Student: The target is the uncharacterized Arabidopsis thaliana protein At4g17700: MEEYEFLVRVREAGGFDIEHLMDTKPSSCVIGCREFDNNDDYNAHIVLFARMGIHKYNMIQGTNLQLSCVEKYNYRSPRVYSAFYITLIAKDPDACNSLVTFQTRVVEEGFNMTKLSCNIARPKPGPQENAALPRHSVDLEPVDVFYKGSLPEWPPEDAFNDNI

The starting antibody Fv, with each chain numbered sequentially, is: VH: EVQLVESGGGVVQPGRSLRLSCSASGFRFSDWAMSWVRQAPGKGLEWVAYIKYEGSDKYYADSVKGRFTISRDNSKNTLFLQMDSLRPEDTGVYFCAREREYEWFDYWGQGTPVTVSS VL: DIQMTQSPSSLSASVGDRVTITCRASQGIYKSLTWYQQTPGKAPKLLIYLASTLETGVPSRFSGSGSGTDYTFTISSLQPEDIATYYCQQYYNLPYTFGQGTKLQIT

Tutor: All structures and binding effects here are computed, and would need experiments to confirm them.

Student: Light-chain K31 has no steady target contact, and S32 only grazes target R11. Does K31M+S32Q compromise binding relative to the start?

Tutor: Yes, it is predicted to. No reliable pose emerges, so contacts cannot explain the loss.

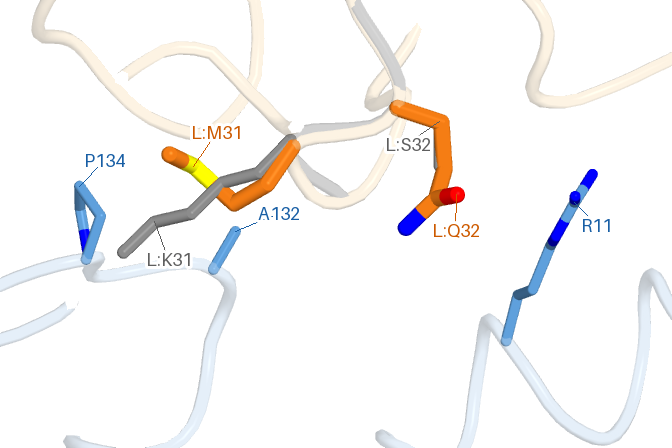
Light-chain K31M+S32Q, with old side chains gray, new ones orange, and target R11, A132 and P134 blue. Here and below, any dashes link polar atoms that lie close in one sampled model; only those that persist from model to model count as bonds in the text.

Student: Light-chain L54 rests against target P142. How would you describe the impact of light-chain S32L+L54N?

Tutor: Strongly negative, by prediction. The variant has no trustworthy placement, and I cannot separate the two changes.

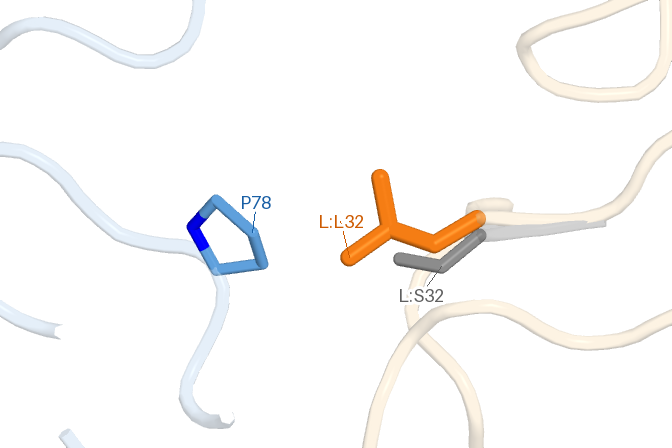
Light-chain S32L with target P78.

Student: Light-chain N93 touches target V8. Does light-chain L54V+N93W improve recognition?

Tutor: No, predicted recognition worsens. The pose is again uncertain, leaving the cause open. The start remains the working design.

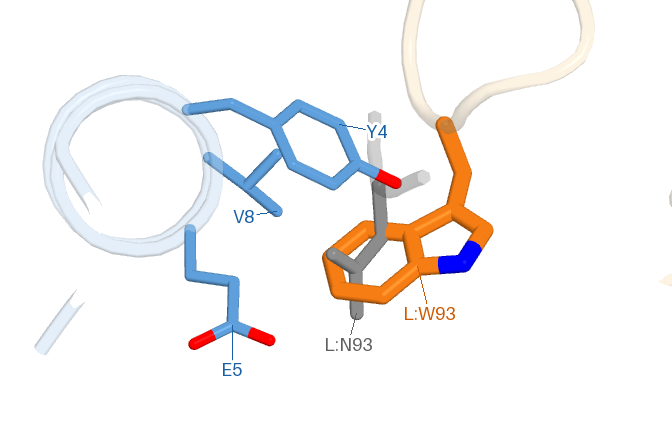
Light-chain N93W with target Y4, E5 and V8.

Student: Back near target R11, does light-chain K31S+S32Y bind less or more avidly?

Tutor: Slightly more avidly in the model, so it becomes the working design. Light-chain S31 makes no steady contact, while Y32 lies against target R11. Heavy-chain E103 gains a salt bridge to that arginine, though light-chain Y91 stops packing against it and heavy-chain E54 loses its bridge to target R79. A flat aromatic ring plausibly suits arginine's flat guanidinium group, but neither change can be credited alone.

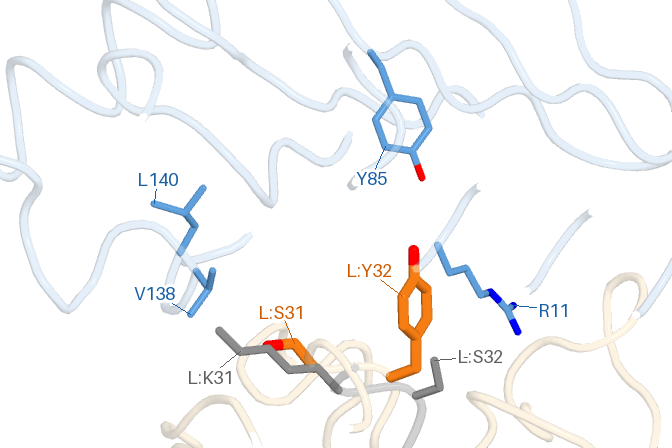
Light-chain K31S+S32Y with target R11, Y85, V138 and L140.

Student: Heavy-chain D31 leans on target R79 and forms a salt bridge with it. Does D31R compromise binding?

Tutor: Yes, the predicted loss is large, and no dependable pose remains. The likely reason is that an attractive pair becomes two repelling positive charges.

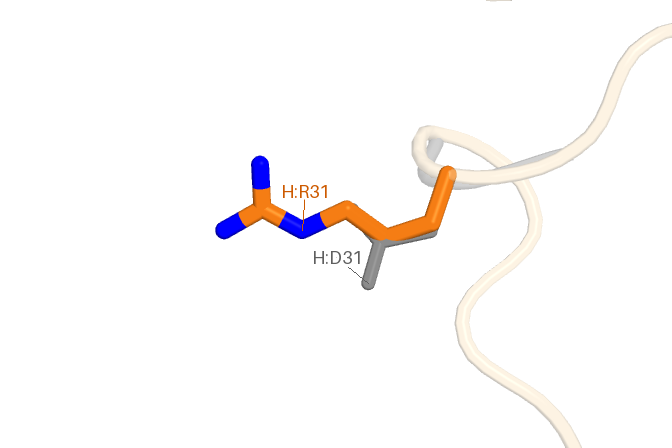
Heavy-chain D31R, with no target residue near enough to draw.

Student: Light-chain S31 has no regular partner on the target. What is the impact of S31W?

Tutor: Very negative, the predictions suggest. Without a credible pose, I can only guess that tryptophan is too bulky for this spot in CDR-L1. A position without contacts is not necessarily free to vary.

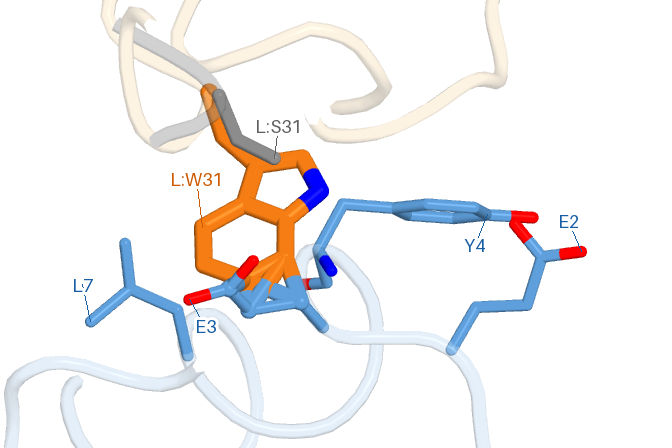
Light-chain S31W with target E2, E3, Y4 and L7.

Student: Heavy-chain D57, in CDR-H2, sits near another negative charge, target E3. Does D57H improve recognition?

Tutor: Yes, predicted recognition improves, and the working design takes this change. Heavy-chain H57 and K52 both now pack against target E3, while light-chain L54 leaves target P142. Histidine probably relieves the repulsion while offering a polar ring that suits a glutamate neighbour.

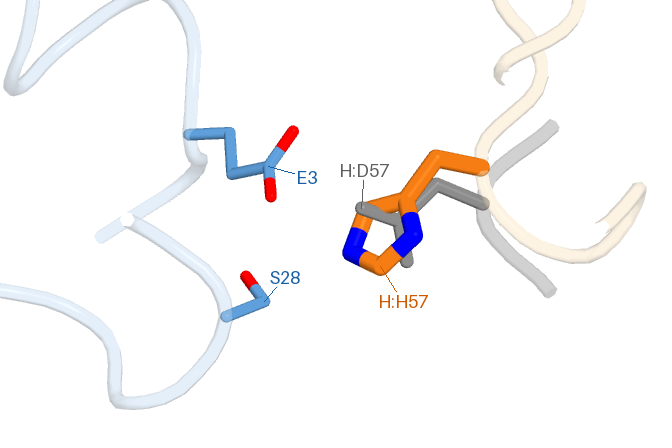
Heavy-chain D57H with target E3 and S28.

Student: Heavy-chain E101, in CDR-H3, touches target P78 and hydrogen-bonds through its backbone to target R76. Does E101M bind less or more avidly?

Tutor: About equally, as computed, so E101 stays. Methionine keeps both contacts, which apparently need no negative charge. New hydrogen bonds elsewhere, including heavy-chain S30 to target R79, bring no clear benefit.

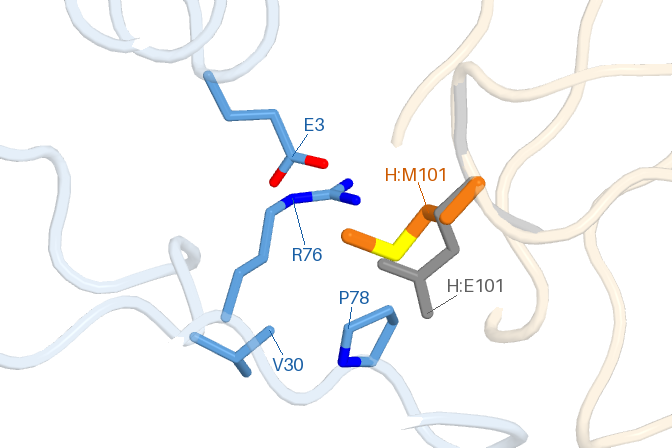
Heavy-chain E101M with target E3, V30, R76 and P78.

Student: Heavy-chain H57 now rests on target E3. Does H57L compromise binding?

Tutor: Yes, severely in the prediction, with no reliable pose. Leucine also lacks aspartate's charge, so removing repulsion seems insufficient. Histidine's polarity or shape probably matters too.

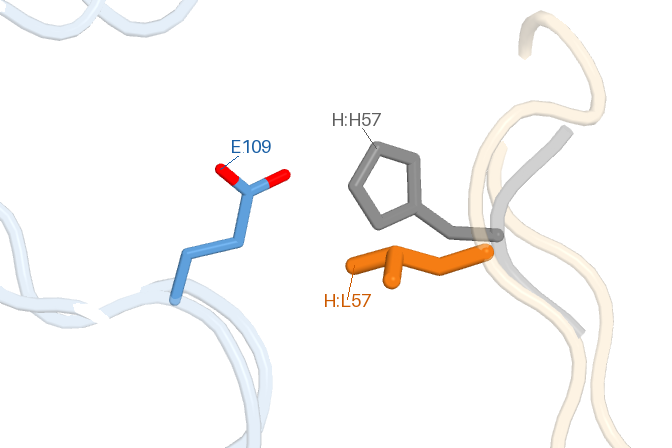
Heavy-chain H57L with target E109.

Student: Light-chain S52, in CDR-L2, makes no consistent target contact. How would you describe the impact of S52L?

Tutor: Negative, according to the model. Yet the leucine reaches target H136 and D139, light-chain Y30 meets target A132 and L133, and heavy-chain E101 forms a salt bridge with target R76. These added contacts do not explain the decline, and serine stays.

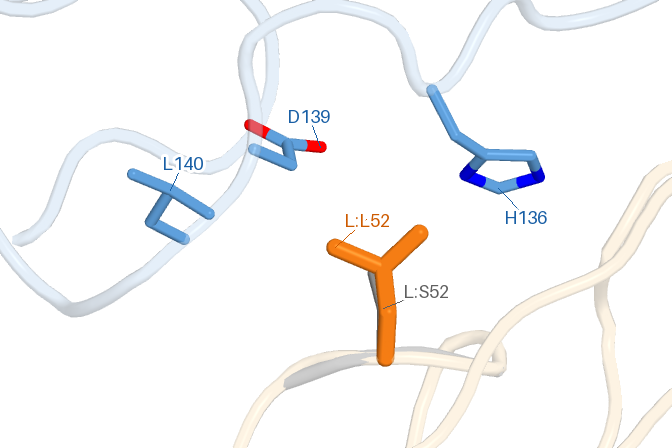
Light-chain S52L with target H136, D139 and L140.

Student: Heavy-chain E101 still contacts target R76 and P78. Does the shorter acid in E101D improve recognition?

Tutor: No, predicted recognition is essentially unaffected, so glutamate remains. Aspartate keeps both contacts and adds a salt bridge to target R76, but also lies near the negative target E3. Attraction and repulsion may cancel.

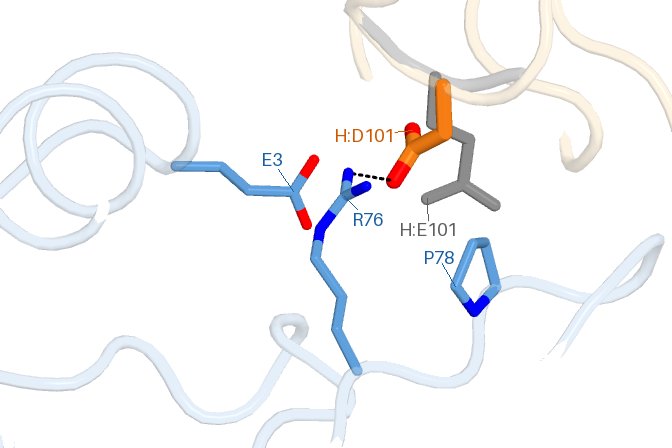
Heavy-chain E101D with target E3, R76 and P78.

Student: In the working design, light-chain L50 sits against target N119. Does L50E bind less or more avidly?

Tutor: More avidly, by prediction, and the change is carried forward. The glutamate forms a salt bridge with R105 on a target strand. Charge pairing is the likely benefit, although the pose also shifts, which may contribute.

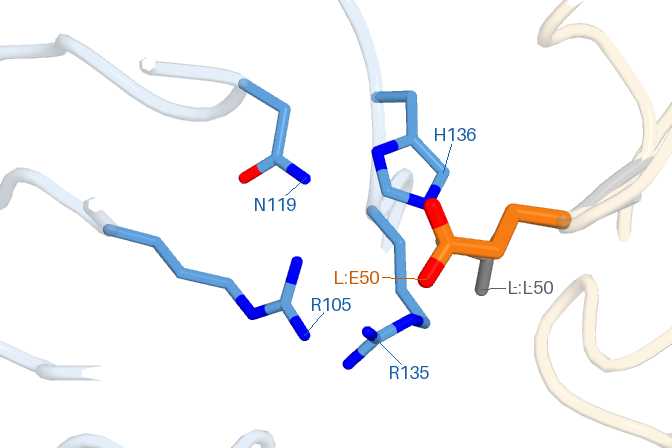
Light-chain L50E with target R105, N119, R135 and H136.

Student: Heavy-chain Y59 hydrogen-bonds to target E2 and lies against target Y4. Does Y59S compromise binding?

Tutor: Yes, binding is expected to weaken. Serine loses the hydrogen bond and only brushes target Y4, presumably because it lacks tyrosine's reach and ring. New contacts from light-chain S52 and T53 to target S137 and D139 do not compensate.

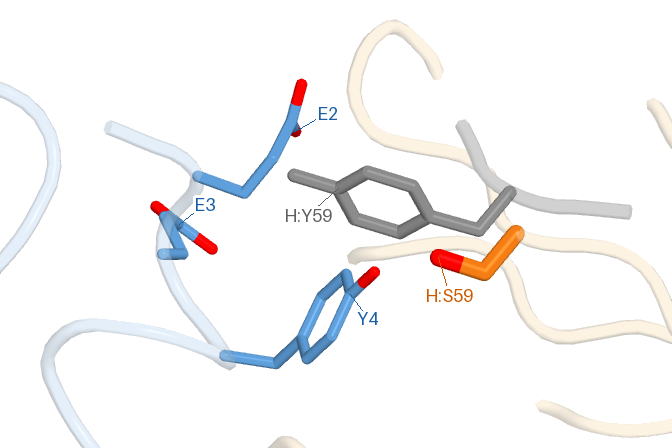
Heavy-chain Y59S with target E2, E3 and Y4.

Student: Light-chain Y91, in CDR-L3, hydrogen-bonds to target R11 through its backbone. Does Y91Q improve recognition?

Tutor: No, predicted recognition worsens sharply. The backbone bond survives, and new contacts form with target S28 and R135. However, heavy-chain R100 loses its salt bridge to target E109, and heavy-chain H57 and E103 lose their packing against target E3 and Y81, respectively. The tyrosine may help position the surrounding loops.

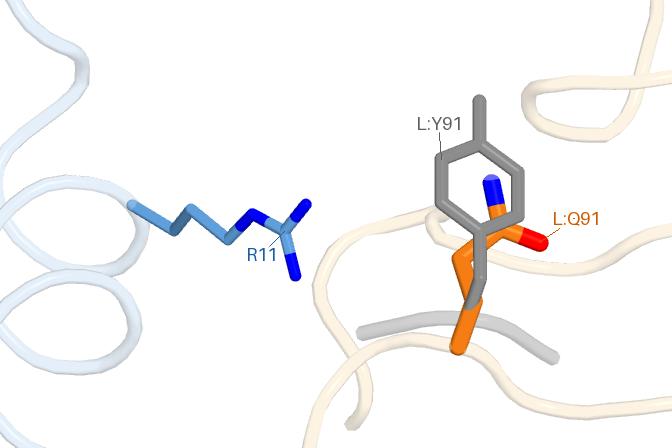
Light-chain Y91Q with target R11.

Student: Which design comes out best overall?

Tutor: The one with heavy-chain D57H and light-chain K31S+S32Y+L50E. It has a confidently modelled interface and is predicted to bind far better than the start: VH: EVQLVESGGGVVQPGRSLRLSCSASGFRFSDWAMSWVRQAPGKGLEWVAYIKYEGSHKYYADSVKGRFTISRDNSKNTLFLQMDSLRPEDTGVYFCAREREYEWFDYWGQGTPVTVSS VL: DIQMTQSPSSLSASVGDRVTITCRASQGIYSYLTWYQQTPGKAPKLLIYEASTLETGVPSRFSGSGSGTDYTFTISSLQPEDIATYYCQQYYNLPYTFGQGTKLQIT

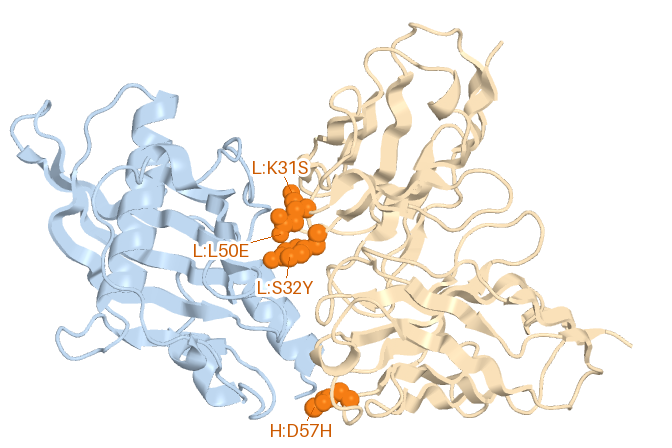
The final complex, with the target pale blue, the binder pale orange, and side chains that differ from the start as orange spheres.

Student: What does this target want from a binder?

Tutor: The predictions favor complementary charges. Heavy-chain D31, heavy-chain E103 and light-chain E50 pair with target R79, R76 and R105, respectively, while heavy-chain K52 and R100 pair with target E3 and E109. Beside target E3, they prefer histidine to aspartate or leucine at heavy-chain 57.

They also favor tyrosines along the target's N-terminal helix: heavy-chain Y59 by target E2 and Y4, and light-chain Y91 and possibly Y32 by target R11. Heavy-chain Y102 and light-chain Y92 contact this helix too, though no variant tests them.

Heavy-chain 101 tolerates glutamate, aspartate or methionine. The predictions argue against reversing the charge at heavy-chain 31, trading the rings at heavy-chain 59 or light-chain 91 for smaller polar side chains, and adding hydrophobic bulk at light-chain 31 or 52.